Recognizing this site is a problem of holding on to a surface with few large side chains to grip. The target, a gammaproteobacterial molybdenum cofactor guanylyltransferase, presents helices rich in alanine and other nonpolar residues, flanked by strand and loop segments with exposed backbone. An antibody Fv must cover the nonpolar parts while finding partners for the polar groups it buries.

Target sequence: MTTNDFTAVILAGGAGRRLGGKDKGLVPYQGRCLIEYSLALTADCCCATLISANRNLATYATYGHPVIPDLVSSTTGPLSGLQACATSISTDKVLVVACDMPSLTTNLVVRLQRLLSEDGCDAAVYQQADTLQCSLFAIRQTCLSTLTPYLEGGQRSIKGWLQQQQLTIIPATNALAFQNCNTPADLISNL

Starting Fv: VH: EVQLVESGGGLVQPGGSLRLSCAASGFTVNIPTSHWVRQAPGKGLEWVASINTGIGITSYADSVKGRFTISADTSKNTAYLQMNSLRAEDTAVYYCARYGVTPISGGIWVPSLEYWGQGTLVTVSS VL: DIQMTQSPSSLSASVGDRVTITCRASQSNILRLAWYQQKPGKAPKLLIYSGSNLQSGVPSRFSGSRSGTDFTLTISSLQPEDFATYYCQQTYGGLRATFGQGTKVEIK

Predicted starting complex, target first:
């Protein structure tokens, strides 16, 4: 498995409602902004990184990657961010990761990448106890062409979209790796 | 006004060491990346090394890997290039550079090597 | 690894000429492609970023375009101050950058 096959998309376009409307990717956590953990992860595992964001675009771009806002300014949901990135992806495979996942490890990513290369699936995602962990998944670039019809049909969920793909699901063995930082309590308890 | 100032160049014998510095000033936002690019006399530009202090990664050209080390002191807004086991082919003007960020159509923001120092000459000769 | 093949290596032109310089990339990524001008004894100067966007202060006679993996810098009417060496450049992976070999534009 080579990282040359993957473009990463970091989803940083959320409204941050549970953090008082703050830009979640720029909230400090243990001495670094939350997005910096995802940026370090994608630098290890991917040959290119795109940042999906709808505010603080100049600040995000200082990390050295293109920053792409949603196509429509009133859209919501992370798939709108992925849709906007689609034309900027030149690799066969795509890694998608949320900006608020500081405990994800390289091994989790490599396992998804290997599966996509070996299993003949078009998409791969972890499941923890009956819940798909949609904050991290891998897809073939060809899946991206299905985003616009899906969203125009009024659907928004990552889970629903992934289930329309030739999807392989992997059981997750470490629940703490998929812990995100969505609320002020999450930021304090993990110090 | 943004400025990048290289220092530490000079004449050194093969096998020797030098440490280059690049002091940055005038930036209105923190730029976590720094880059070294060299140019041998009469030759083209060659990227040498980069650091991103925000995410803790470095990258090196194959021609210098294992001999050069890039580092930074964010409190001094200064990047460094430690050059060991120097060879004649390392003779060059060494530039430091940093990203600027600009919008393009569609509201996309992109980085590019907008800011460059004036360079410092390293000569490796017996 | 992105390979950048720039052509020609040099050209001679007169003031007023249209000049075209081509850079072929092994992998197309217009958002990460830039063009630089360098005069003797000076640092490189950014001209074009993201394939076709003029940097502030760059005259409109400079333009950039893309066809597949071929990227082109065009000077529509060469001026005396445009005699210089030009480089394409693309970034890749974890901070890696690659420059083309350069094109020297000389007085005919």
């Amino acid at each position: 498995m080579t990282t040359n096959d993957f473009t990463a998309v970091i989803l940083a376009g959320g409204a941050g409602r549970r953090l008082g409307g703050k830009d979640k990717g720029l909230v400090p956590y243990q001495g670094r902004c939350l997005i910096e953990y995802s940026l370090a992860l994608t630098a290890d595992c991917c040959c290119a990184t795109l940042i999906s964001a709808n505010r603080n675009l100049a600040t995000y771009a200082t990390y050295g990657h293109p920053v792409i806002p949603d196509l429509v300014s009133s859209t919501t949901g992370p798939l709108s961010g992925l849709q906007a990135c689609a034309t900027s992806i030149s690799t066969d495979k795509v890694l998608v990761v949320a900006c608020d996942m500081p405990s994800l490890t390289t091994n989790l990513v490599v396992r998804l990448q290997r599966l996509l290369s070996e299993d003949g699936c078009d998409a791969a995602v972890y499941q923890q106890a009956d819940t798909l962990q949609c904050s991290l998944f891998a897809i073939r670039q060809t899946c991206l062409s299905t985003l616009t019809p899906y969203l125009e049909g009024g659907q928004r969920s990552i889970k629903g979209w992934l289930q329309q793909q030739q999807l392989t699901i992997i059981p997750a063995t470490n629940a703490l790796a998929f812990q995100n930082c969505n609320t002020p309590a999450d930021l304090i308890s993990n110090l | 006004e943004v400025q990048l100032v290289e220092s530490g160049g000079g004449l050194v014998q093969p096998g020797g060491s030098l440490r280059l510095s690049c002091a940055a000033s005038g930036f209105t936002v923190n730029i976590p990346t720094s880059h070294w690019v060299r140019q041998a006399p009469g030759k083209g530009l060659e990227w040498v090394a980069s650091i991103n202090t925000g995410i803790g990664i470095t990258s090196y050209a194959d021609s210098v890997k294992g001999r050069f080390t890039i580092s930074a002191d964010t409190s001094k807004n200064t990047a460094y290039l430690q050059m060991n086991s120097l060879r004649a082919e390392d003779t060059a003007v060494y530039y430091c550079a940093r990203y600027g960020v600009t919008p393009i159509s569609g509201g996309i923001w992109v980085p590019s090597l907008e800011y460059w120092g004036q360079g410092t000459l390293v000569t490796v000769s017996s | 690894d992105i390979q950048m093949t720039q052509s020609p290596s040099s050209l001679s032109a007169s003031v007023g000429d249209r000049v075209t310089i081509t850079c072929r990339a092994s992998q197309s990524n217009i958002l990460r492609l830039a063009w630089y001008q360098q005069k003797p004894g000076k640092a490189p100067k950014l001209l074009i970023y993201s394939g076709s966007n003029l940097q502030s202060g760059v005259p409109s006679r400079f333009s950039g375009s893309r066809s597949g993996t071929d990227f082109t810098l065009t000077i529509s009417s060469l001026q005396p101050e445009d005699f210089a060496t030009y480089y394409c450049q693309q970034t890749y992976g974890g901070l890696r950058a690659t420059f083309g070999q350069g094109t020297k534009v000389e007085i005919k």

Residues are numbered sequentially along each chain. Every structure and effect described here comes from a model's prediction of the interface, not from measurement.

## Heavy-chain V29L

The first design changes V29 in CDR-H1, which only grazes target T62. Predicted affinity rises, and this becomes the running best. Leucine packs against target A58 and T62, and light-chain R32 gains a hydrogen bond to the backbone of target G64. The extra carbon probably lets the side chain reach a helix that valine falls short of.

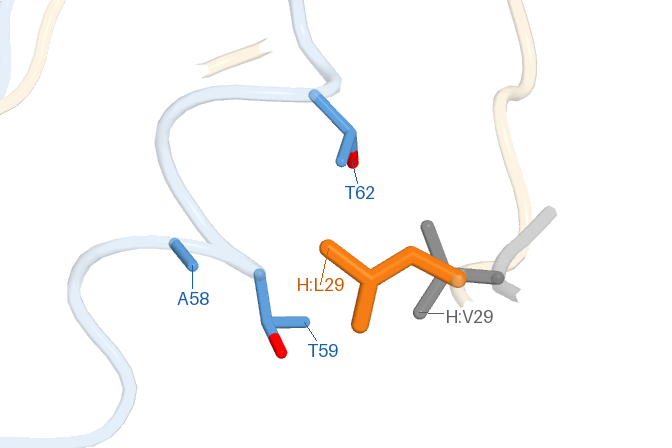
Heavy-chain V29L beside target A58, T59 and T62, with the old side chain gray, the new one orange and target residues blue. These views use one predicted model apiece and draw its polar contacts as dashes; the text counts only contacts that most of the models share.

## Heavy-chain I57N

I57 in CDR-H2 makes only glancing contact with target A43. Asparagine brings a large predicted loss. It grazes A43 too, but heavy-chain N52 and light-chain R32 lose their hydrogen bonds to the backbone of target Y63 and G64, respectively, and other light-chain contacts shift. Isoleucine may support the loop's shape more than it grips the target.

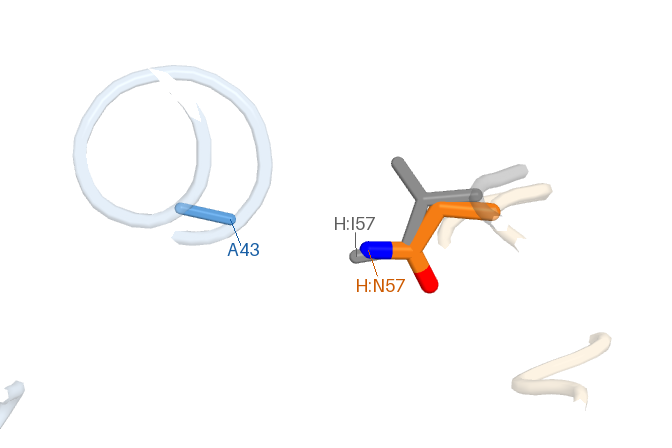
Heavy-chain I57N near target A43.

## Heavy-chain W109Y

W109 in CDR-H3 rests on target L57 and A58 and shares a backbone hydrogen bond with target V67. With tyrosine, predicted affinity falls. All these contacts survive, so they do not explain the loss.

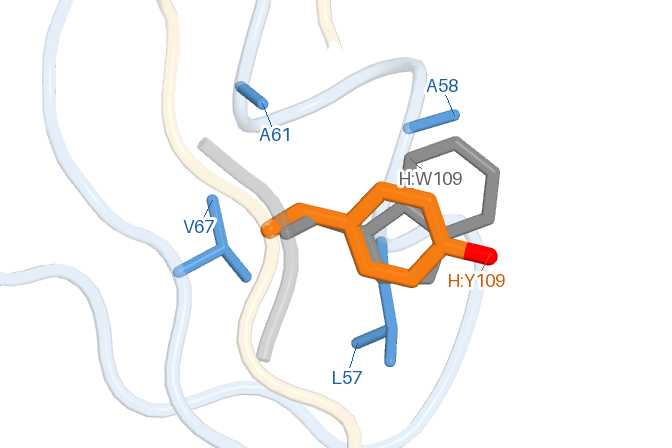
Heavy-chain W109Y with target L57, A58, A61 and V67.

## Heavy-chain W109F

Phenylalanine now replaces the same tryptophan over target L57 and A58. The result is a predicted loss. Local contacts again persist, although light-chain R32 loses its hydrogen bond to target H65. Since phenylalanine has no hydroxyl, that group is unlikely to be the whole reason for tyrosine's result.

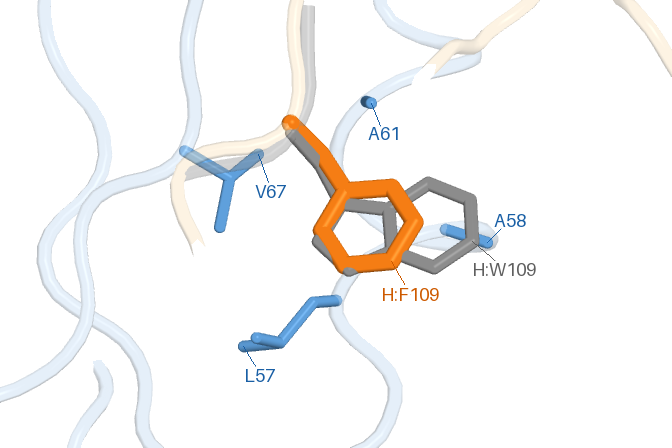
Heavy-chain W109F with target L57, A58, A61 and V67.

## Heavy-chain Y99S

Y99 in CDR-H3 lies against target G64. Predicted affinity falls sharply with serine, which makes no lasting target contact. Light-chain R32 loses its hydrogen bonds to target G64 and H65, and light-chain L31 leaves target P66. Glycine exposes the backbone to a flat ring, and removing that ring seems to unsettle the neighbouring contacts.

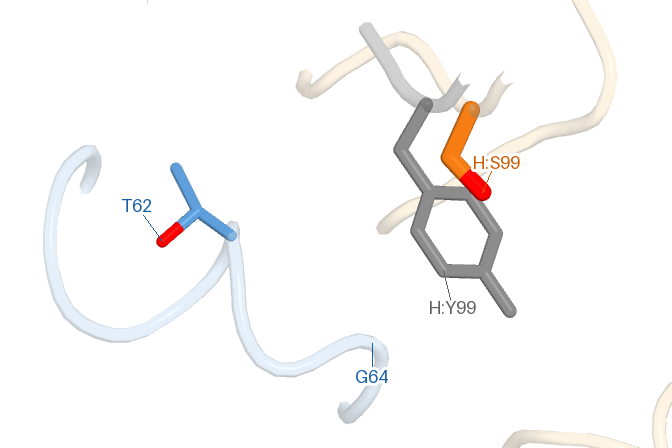
Heavy-chain Y99S near target T62 and G64.

## Heavy-chain Y99K

This design replaces the tyrosine on target G64 with lysine. The predicted loss is large. Lysine hardly reaches G64, while heavy-chain I31 and V101 lose their packing on target T62 and A58, respectively. A long, flexible, charged side chain apparently cannot stand in for the ring.

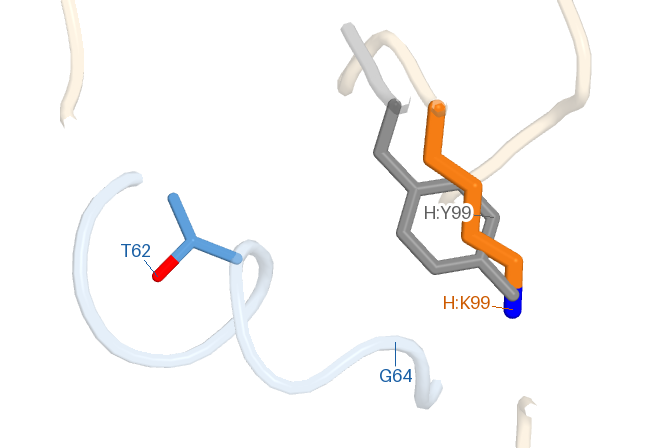
Heavy-chain Y99K near target T62 and G64.

## Heavy-chain I55A

I55 in CDR-H2 packs against target E36, L39 and A40, and its backbone hydrogen-bonds to target R32. Alanine causes a steep fall in predicted affinity. The hydrogen bond remains but the packing disappears, even as heavy-chain I57 picks up A40. A methyl group is probably too small to cover this helix face.

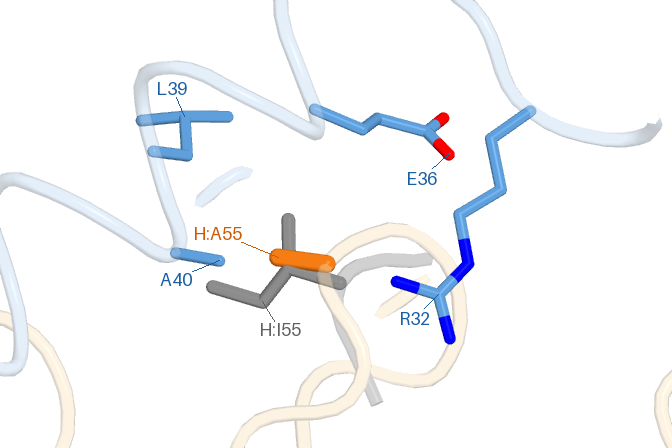
Heavy-chain I55A with target R32, E36, L39 and A40.

## Light-chain N29F

N29 in CDR-L1 just brushes target A48. Phenylalanine yields a predicted gain, and the change joins V29L in the running best. The ring packs against target C47, A48 and T91. Light-chain I30 also settles on target S88 and S90, and heavy-chain V110 on target P66. The likely benefit is nonpolar cover for a patch that the small amide left open.

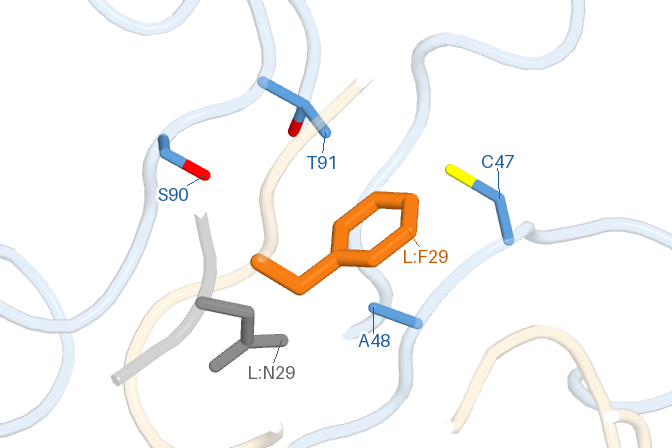
Light-chain N29F with target C47, A48, S90 and T91.

## Light-chain I30V

The next change shortens I30, now touching target S88 and S90. Predicted affinity holds about level, and isoleucine stays. Valine gives up both contacts and only skims target T87, suggesting that packing on these polar loop residues is worth little.

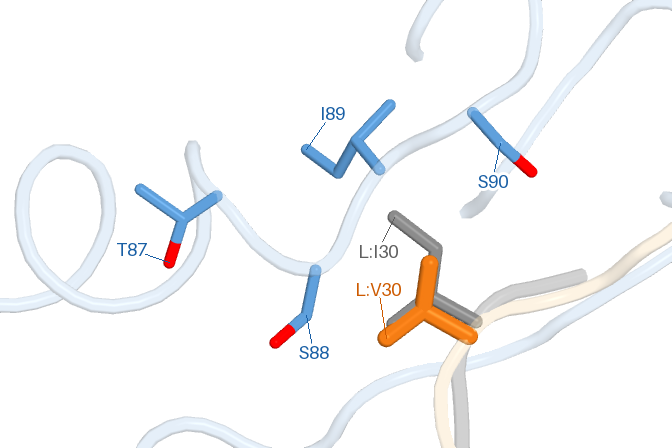
Light-chain I30V beside target T87, S88, I89 and S90.

## Heavy-chain G56R

G56 in CDR-H2 has only marginal contact with target R32. Arginine leaves predicted affinity essentially unchanged and is not adopted. It packs against that residue, bringing positive charges together, so the added contact and the repulsion may cancel.

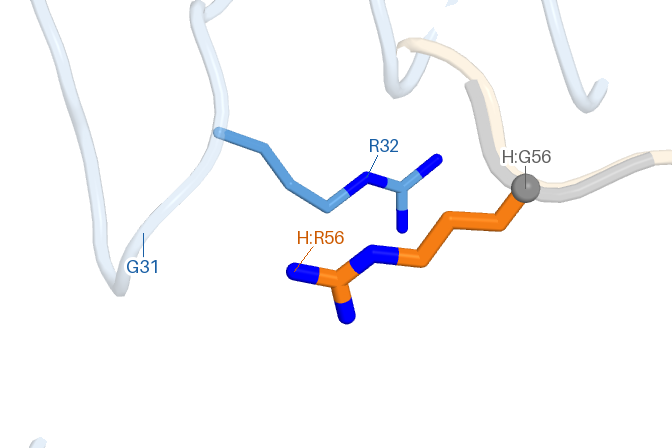
Heavy-chain G56R near target G31 and R32.

## Light-chain F29L

Leucine replaces the phenylalanine covering target C47, A48 and T91. There is no clear predicted gain or loss, and the running best keeps F29. Leucine retains C47 and A48 but not T91. Nonpolar bulk over the first two seems to matter more than aromaticity.

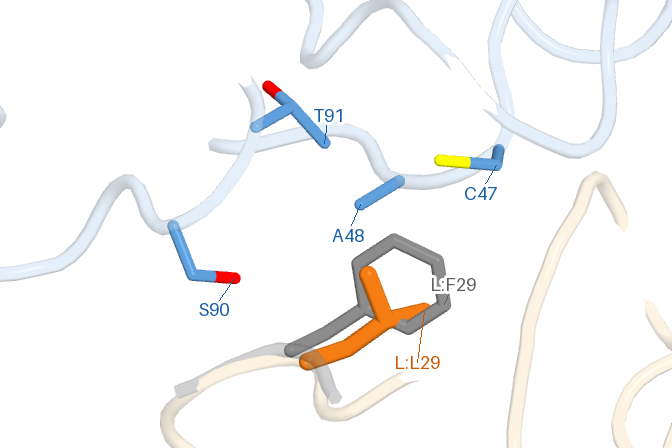
Light-chain F29L with target C47, A48, S90 and T91.

## Heavy-chain G54R

G54 in CDR-H2 hydrogen-bonds through its backbone to target R32. With arginine, predicted affinity is about the same, so glycine remains. The bond persists and the side chain adds packing on target E36 and Y63. The cost of immobilizing a flexible arginine may offset those contacts.

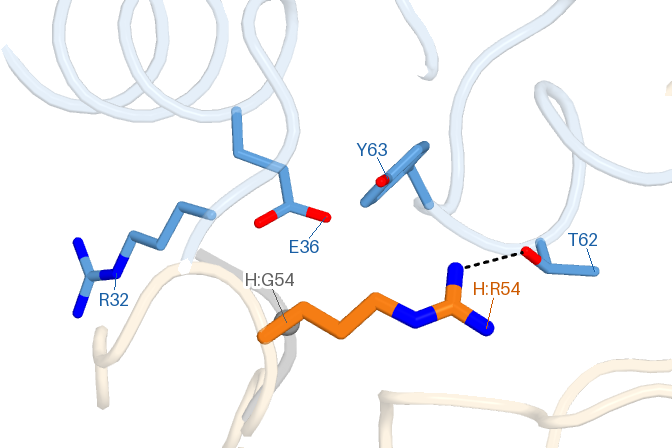
Heavy-chain G54R with target R32, E36, T62 and Y63.

## Heavy-chain W109V

Valine replaces the tryptophan that packs on target L57 and A58 and bonds to the backbone of V67. Predicted affinity is roughly steady, and W109 is retained. Valine keeps L57 and the backbone bond while trading A58 for target A61. Size therefore cannot by itself explain the predicted losses with tyrosine and phenylalanine; a branched side chain may simply find a different fit.

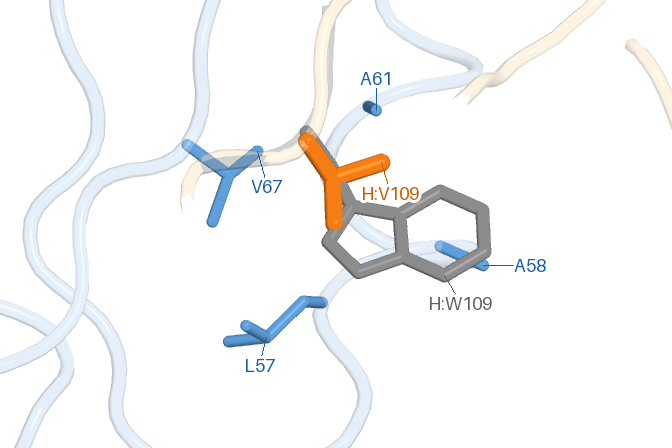
Heavy-chain W109V with target L57, A58, A61 and V67.

## Light-chain G93S

G93 in CDR-L3 forms a backbone-to-backbone hydrogen bond with target C47. Serine makes little difference to predicted affinity and is not carried forward. The bond survives, as is reasonable for an interaction that uses no side-chain atoms.

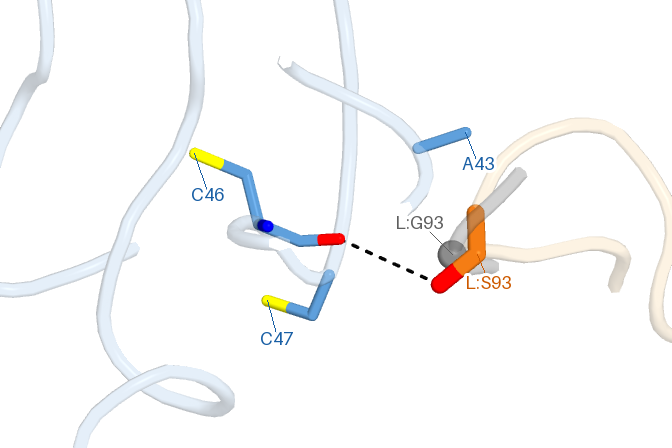
Light-chain G93S near target A43, C46 and C47.

## What the site asks of a binder

The best design overall combines heavy-chain V29L with light-chain N29F, for a large predicted gain over the start and a confidently modelled interface.

Final Fv: VH: EVQLVESGGGLVQPGGSLRLSCAASGFTLNIPTSHWVRQAPGKGLEWVASINTGIGITSYADSVKGRFTISADTSKNTAYLQMNSLRAEDTAVYYCARYGVTPISGGIWVPSLEYWGQGTLVTVSS VL: DIQMTQSPSSLSASVGDRVTITCRASQSFILRLAWYQQKPGKAPKLLIYSGSNLQSGVPSRFSGSRSGTDFTLTISSLQPEDFATYYCQQTYGGLRATFGQGTKVEIK

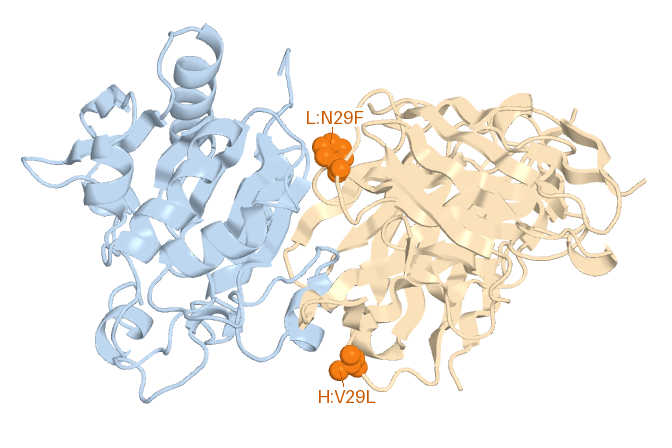
The final complex, with the target pale blue, the binder pale orange and the side chains that differ from the start as orange spheres.

The predictions favor nonpolar side chains long enough to reach the target: leucine at heavy-chain 29 against target T62, isoleucine at heavy-chain 55 over target E36, L39 and A40, and phenylalanine or leucine at light-chain 29 over target C47 and A48. They also favor tyrosine at heavy-chain 99 on target G64, isoleucine at heavy-chain 57 despite its slight contact, and tryptophan or valine at heavy-chain 109 beside target L57.

Around this packing, heavy-chain N52 and W109 and light-chain R32 and G93 hydrogen-bond to the target's backbone, though their bonds are not tested in isolation. The changes to avoid are alanine at heavy-chain 55, asparagine at 57, serine or lysine at 99, and tyrosine or phenylalanine at 109. Arginine at heavy-chain 54 or 56 adds contact without predicted benefit.